A nanobody against a plant GDSL esterase/lipase

Let's begin with an aspartate. It sits on a loop of our target, a GDSL esterase/lipase from Pentapetalae, and it faces three very different nanobody side chains at once: a tyrosine, a lysine and a glutamate. All the structures and binding effects we discuss are model predictions, so experiments might tell another story.

Here is the target: MKQCVIEVIHAGEQLGAESTIPYLNPELAGEKLLVGANFASAGIGVLNDTGIQFLSIIRIYRQLEFFQEYQQRLSALIGPEQAQSRVNKGIVLIVLGGNDFVNNYFQPLSLRPRQYSLPDFARLVVTEYRKILKRLYELGARRVMVTGTGPLGCVPSELATRGRNGGCDPDAQRAAALYNPMLEQMLLSLNHEVGLDVFIAANTGNMLLDFIDNPQAYGLCPTNYCYIL

Here is the starting nanobody: EVQLVESGGGLVQAGESLRLSCAASGSLRNVNYMGWYRQPPGKQREGVAAISASGVTYYAESVKGRFAISKANAKNTVYLQMNSLRPEDTAVYYCKVAKLFTEYWGQGTQVTVSS

Predicted structure:
Amino acid sequence: MKQCVIEVIHAGEQLGAESTIPYLNPELAGEKLLVGANFASAGIGVLNDTGIQFLSIIRIYRQLEFFQEYQQRLSALIGPEQAQSRVNKGIVLIVLGGNDFVNNYFQPLSLRPRQYSLPDFARLVVTEYRKILKRLYELGARRVMVTGTGPLGCVPSELATRGRNGGCDPDAQRAAALYNPMLEQMLLSLNHEVGLDVFIAANTGNMLLDFIDNPQAYGLCPTNYCYIL
Amino acid sequence: EVQLVESGGGLVQAGESLRLSCAASGSLRNVNYMGWYRQPPGKQREGVAAISASGVTYYAESVKGRFAISKANAKNTVYLQMNSLRPEDTAVYYCKVAKLFTEYWGQGTQVTVSS
């Protein structure tokens, strides 16, 4: 199952040097704050009703509150000007949206297919995602790597429940084909609105690999799809 | 270490068309998008059009329907077809490549639209 992740990773030396520490881990203290933090919670999505079947989830807007709190702790350590500069120069990696399909729209008891066609649901998800990204910008993020969904319906949980004949779930693949271009256009539009190239679509496999030396260390490789390389 | 070479600017009359070209060379791995920006006289640089690596396009509202961005991947070249030009389109037009969080800019090409 894909994890939804907000991470702050310093450019240059952070990749391959250290894993970020989960924000709620008490070991995230002192100079460890300078590396960044991991706010991820498995199973969440863009929409608040995504992932309600899971216990102990931290929804995206709560993660944003923790990101703000992280910055206050960073400011207490190194002063407000250096904290602001570090947030501006850090890399925020956000992986969101896939669960809104697999853990919401495509769940058997979901009301969402009765409310929205699949294209309209993808538009809803992208519209709400825009608000999340604007909040990141307001919190001082200036280098945001936004991933699209991977091959939905080909992750292990989808293969076990929705796959056919050992192949990927075609409904989930259709959702990704609708969602990913809409996301990318929203990022171009949002960058135009803010007047800076803040939000970068990382929808090519090589792009993500350049920032992440070991996908397993960052929780971005959801099991066997990455061949445990 | 991306180099951008713009061409195609010039003087035209209102209602005419121009096609701008931007050839990119150098290290082009991880290019997020290529785009066109313009700086009208006495104004700040503003975005005009962009095209992502996957071919998704974006246009500023002021040029939508009149301008078309396209690319030739084999040549690493992006084009801006500018139709139905107006005097307010007069500007220096800049090509840009966004490579992850790094921007590369061309030197600009002047487009002047007389009435």

We number each chain sequentially, without an antibody scheme. Our aspartate is target D197. It accepts a hydrogen bond from binder Y33, forms a salt bridge with binder K96, and lies near the like charge of binder E103. Elsewhere, R29 and N30 in the binder's CDR1 engage target D210, while CDR2 lies along the target helix bearing E184 and L188. In CDR3, F101 rests on a largely hydrophobic patch of the target's strands. We compare each variant with the baseline, meaning the best design so far.

It is S52T, in CDR2, that we evaluate first, and the result is a tighter predicted binder than the start. The serine hydrogen-bonds to target E184 and lies against it. Threonine keeps the hydrogen bond and now touches target L188. Its extra methyl group probably adds hydrophobic contact without sacrificing the hydroxyl. We carry S52T forward.

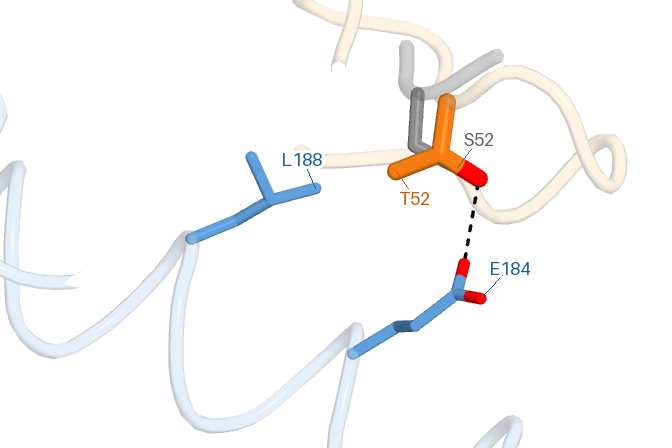
S52T is shown with the old side chain in gray, the new one in orange, and target E184 and L188 in blue. Here and below, any dashes link polar atoms that lie close in one sampled model; the text follows the consensus of the predictions, so the two can differ.

What V56Y does, basically, is reduce predicted binding sharply. This CDR2 valine nestles against P181, E184 and Q185 on the target helix. Tyrosine keeps P181 and Q185 but loses E184, although binder T52 now leans on that residue. A compact, branched side chain seems to fit this surface better than a long aromatic one, and valine stays.

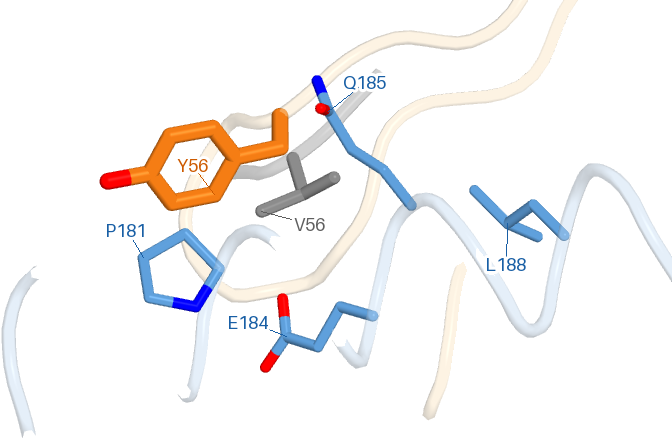
V56Y is shown with target P181, E184, Q185 and L188.

If we introduce K99Y into CDR3, binding is predicted to weaken greatly. The lysine only grazes target Y218, whereas tyrosine lies against both Y218 and G219. Binder T52 also gains contact with target E184, and binder F101 with target L220. These added contacts don't explain the loss, which warns us against equating more contact with better binding.

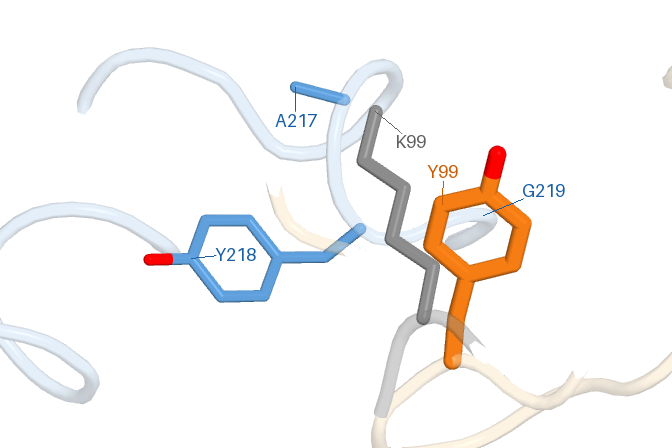
K99Y is shown beside target A217, Y218 and G219.

Now it is N32H, in CDR1, under evaluation, and the modelled binding is far looser than the baseline's. Asparagine touches target I200, and histidine reaches both I200 and A201. Meanwhile binder L100 trades target M207 for M145. The bulkier ring may be disturbing how the neighbouring CDR3 sits.

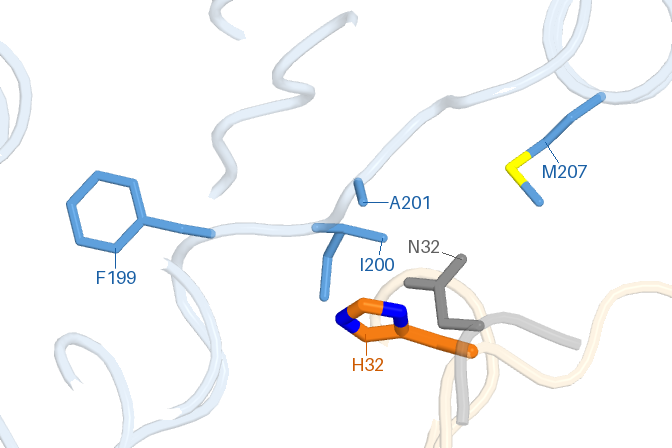
N32H appears with target F199, I200, A201 and M207.

What S54N does, back in CDR2, is lower the expected affinity. The serine hydrogen-bonds to target E184. With asparagine, the nanobody adopts a different pose, where the new residue bonds to the backbone of target L109 and touches target L111. Perhaps the longer amide cannot replace the short hydroxyl at the original site.

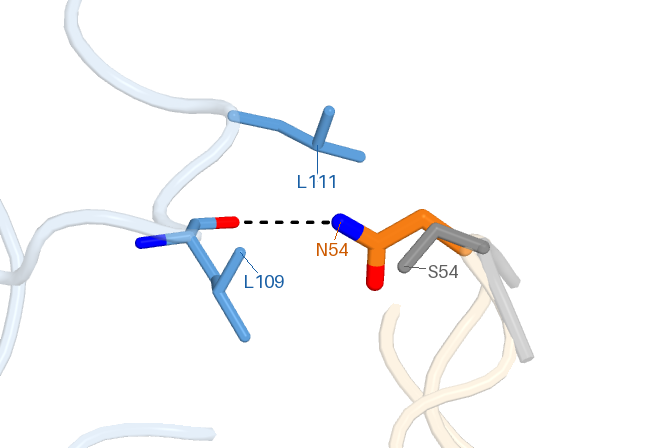
S54N is shown near target L109 and L111, with the old binder laid onto the new pose.

If L100Q goes into CDR3, predicted binding falls steeply. In the baseline, the leucine lies against target M207 and Y218, both good partners for a nonpolar group. With glutamine, the nanobody cannot be placed with confidence, so we have no new contacts to read. A polar amide plausibly suits these surroundings poorly.

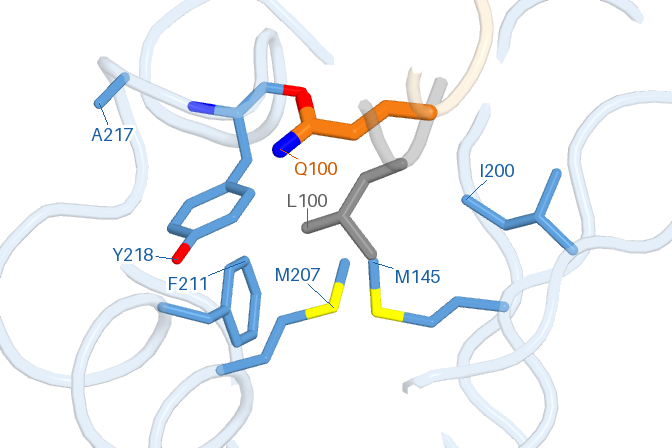
L100Q is shown among target M145, I200, M207, F211 and Y218.

It is V56Q that we consider next, and this variant is computed to bind much more loosely. Of the valine's three target partners, P181, E184 and Q185, glutamine retains only P181. So an aromatic replacement and a flexible polar one both shed contact with the helix, which suggests that valine's shape matters.

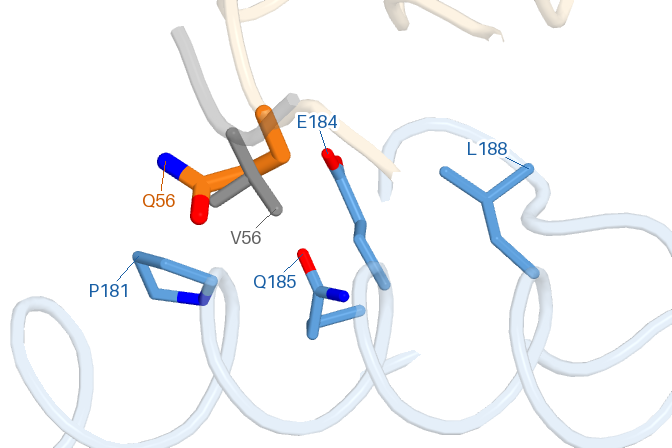
V56Q appears beside target P181, E184, Q185 and L188.

What N30D does, basically, is cut predicted binding severely. This CDR1 asparagine touches target M207 and Y218 and hydrogen-bonds to D210 and Y218. Aspartate loses those contacts and puts a negative charge beside target D210, while binder L100 shifts from target M207 to M145. The shape hardly changes, so the likely trouble is exchanging a hydrogen-bond donor for a repelling charge.

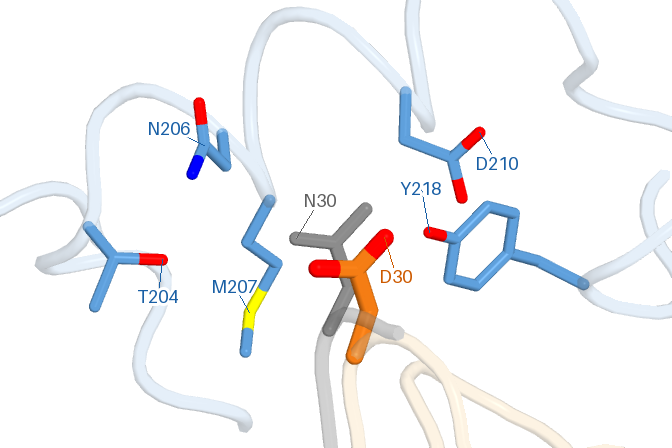
N30D is shown with target T204, N206, M207, D210 and Y218.

If we introduce L100G, binding is predicted to improve. The leucine's packing against target M207 and Y218 disappears, and glycine merely brushes I200 and Y218. But look at the neighbours. Binder R29 gains a backbone hydrogen bond to target Y218, and binder F101 pairs its backbone with that of Y218 and reaches target L220, though binder N32 loses target I200. Removing the side chain apparently lets the loops settle closer. L100G joins S52T in the baseline.

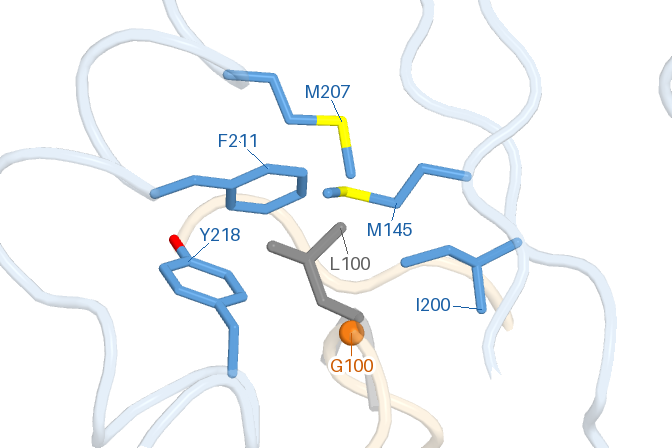
L100G is shown among target M145, I200, M207, F211 and Y218.

It is K96R, at the base of CDR3, that takes us back to our aspartate, and the result is a looser predicted binder. Lysine forms a salt bridge with target D197, and arginine keeps the bridge while adding some packing. The contacts don't account for the decline, although the broader charged group may be harder to accommodate.

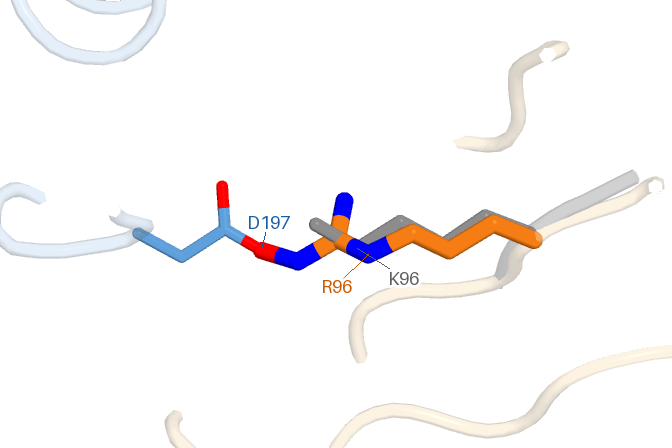
K96R is shown next to target D197.

What F101R does, in CDR3, is leave predicted binding about where it was. Phenylalanine contacts target I91, R143, V144, M145, I200 and L220, besides its backbone bond to Y218. With arginine the pose changes, and the side chain lies against target Y61. We are comparing two different arrangements, so this does not show that the original patch accepts a charge. We keep phenylalanine.

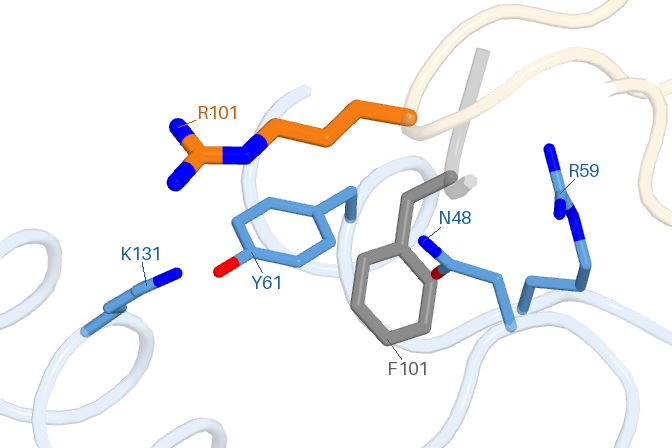
F101R is shown with target N48, R59, Y61 and K131, with the old binder laid onto the new pose.

If K96T is introduced, we expect binding to weaken dramatically. The salt bridge to target D197 is gone, threonine finds no lasting partner, and the nanobody sits differently. A short, neutral side chain cannot pair with that aspartate as lysine does. Together with the arginine variant, this suggests that both charge and geometry count here.

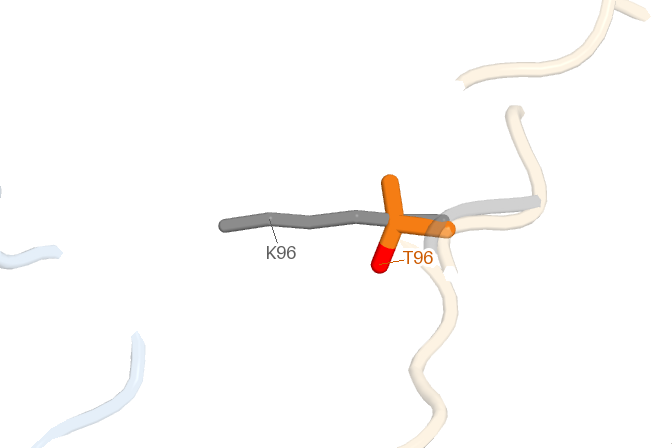
K96T is shown with the old binder laid onto the new pose and no target residue near enough to draw.

Now it is F101I being evaluated, and the predicted binding is far looser than the baseline's. Phenylalanine spreads across the patch around target M145 and I200, whereas the isoleucine variant has no reliable placement. Both residues are hydrophobic, so holding this pose may depend on the broad, flat ring.

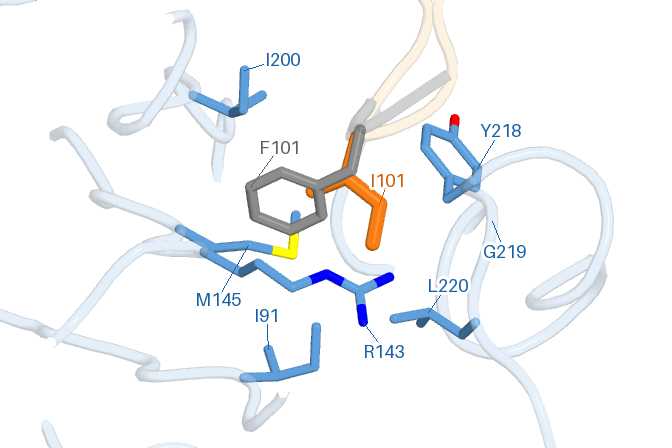
F101I appears among target I91, R143, M145, I200, Y218 and L220.

What S54L does, basically, is reduce computed binding. Leucine rests against target E184 but cannot make the serine's hydrogen bond, and a new contact between binder F101 and target G219 apparently fails to compensate. Both mutations at this position give up the bond to E184, which argues for a small hydroxyl facing that carboxylate.

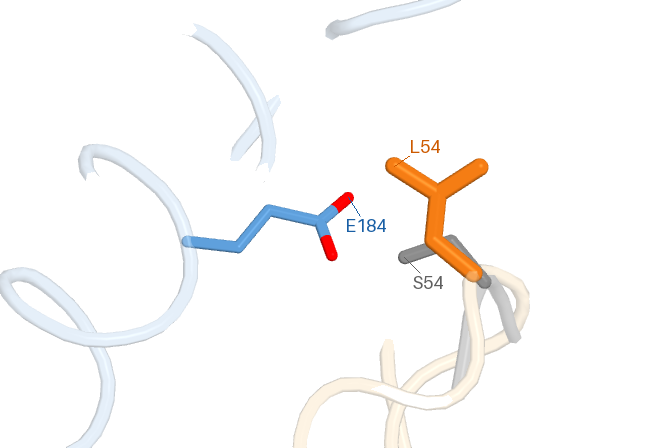
S54L is shown beside target E184.

If we put G100K into CDR3, modelled binding weakens a great deal. Where glycine hardly meets the target, lysine forms a salt bridge with D210 and touches A217 and Y218. Binder N32 also regains target I200. However, binder R29 loses both its salt bridge to target D210 and its backbone bond to Y218, and binder N30 loses its bond to Y218. The lysine seems to win its contacts at the expense of CDR1.

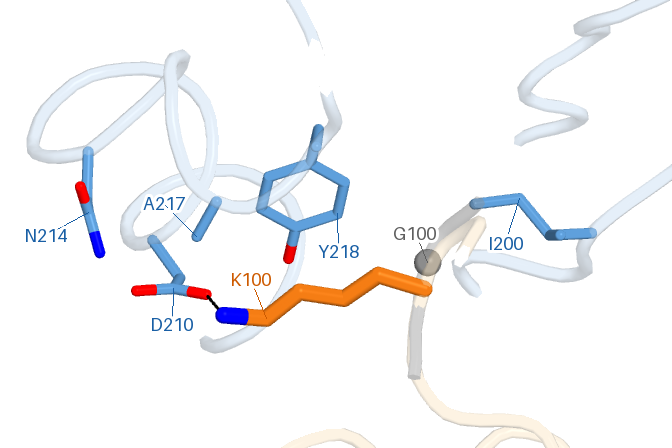
G100K is shown with target I200, D210, N214, A217 and Y218.

It is G100A that we evaluate at the same position, and it is predicted to bind about as tightly as the baseline. Glycine skims target I200 and Y218, while alanine sets its methyl against F211 and Y218. There appears to be room for a small side chain, but with no clear gain, glycine stays.

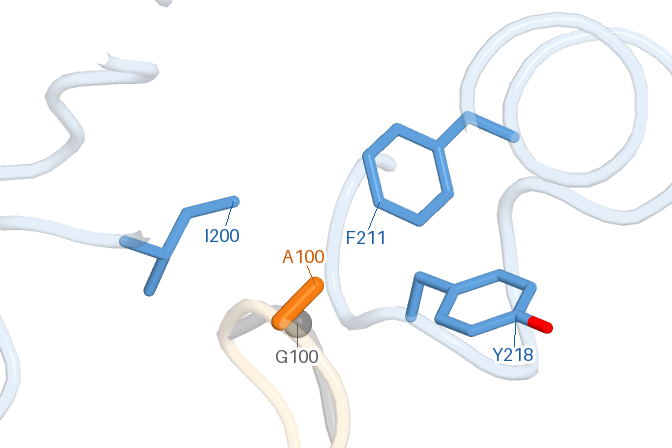
G100A appears beside target I200, F211 and Y218.

What A98V does, also in CDR3, is boost predicted binding. Alanine scarcely reaches target D197, and valine sits against it. Binder Y33 gives up its own packing on D197, keeps its hydrogen bond there, and gains another to target N191. The added methyl groups probably fill a gap and nudge the tyrosine toward its new partner. We keep this mutation.

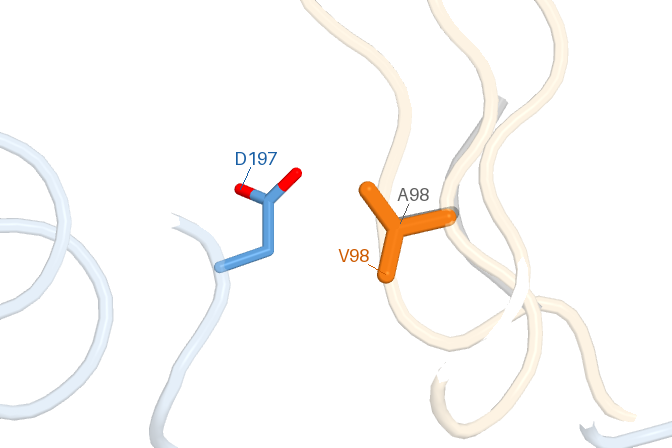
A98V is shown next to target D197.

Our best design therefore carries S52T, A98V and L100G. It is predicted to bind far better than the start, and its interface is modelled with confidence.

Here is its sequence: EVQLVESGGGLVQAGESLRLSCAASGSLRNVNYMGWYRQPPGKQREGVAAITASGVTYYAESVKGRFAISKANAKNTVYLQMNSLRPEDTAVYYCKVVKGFTEYWGQGTQVTVSS

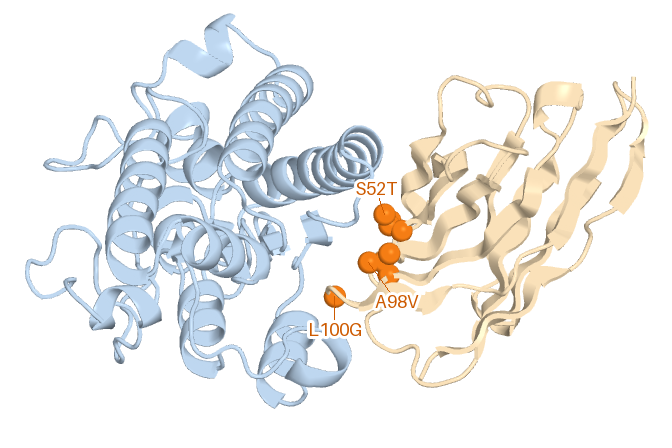
The whole final complex is shown with the target in pale blue, the binder in pale orange, and the side chains that differ from the start as orange spheres.

So what does this target want? The predictions favor a well-fitted partner for each of three acidic residues. Target D197 takes a lysine at binder position 96, supported by Y33 and a valine at 98. Target E184 takes small hydroxyl side chains, threonine at binder 52 and serine at 54. Target D210 takes the positive charge of binder R29 and the neutral amide of N30.

Around these polar anchors, the predictions favor a compact valine at binder 56 against the helix, phenylalanine at 101 on the strands, and glycine or alanine at 100, probably so that the backbone can approach target Y218. They disfavor a negative charge at binder 30, rings at 32 and 99, arginine or threonine at 96, isoleucine at 101, and longer side chains at 54, 56 and 100. On this surface, they reward small side chains that leave the neighbouring hydrogen bonds and salt bridges intact.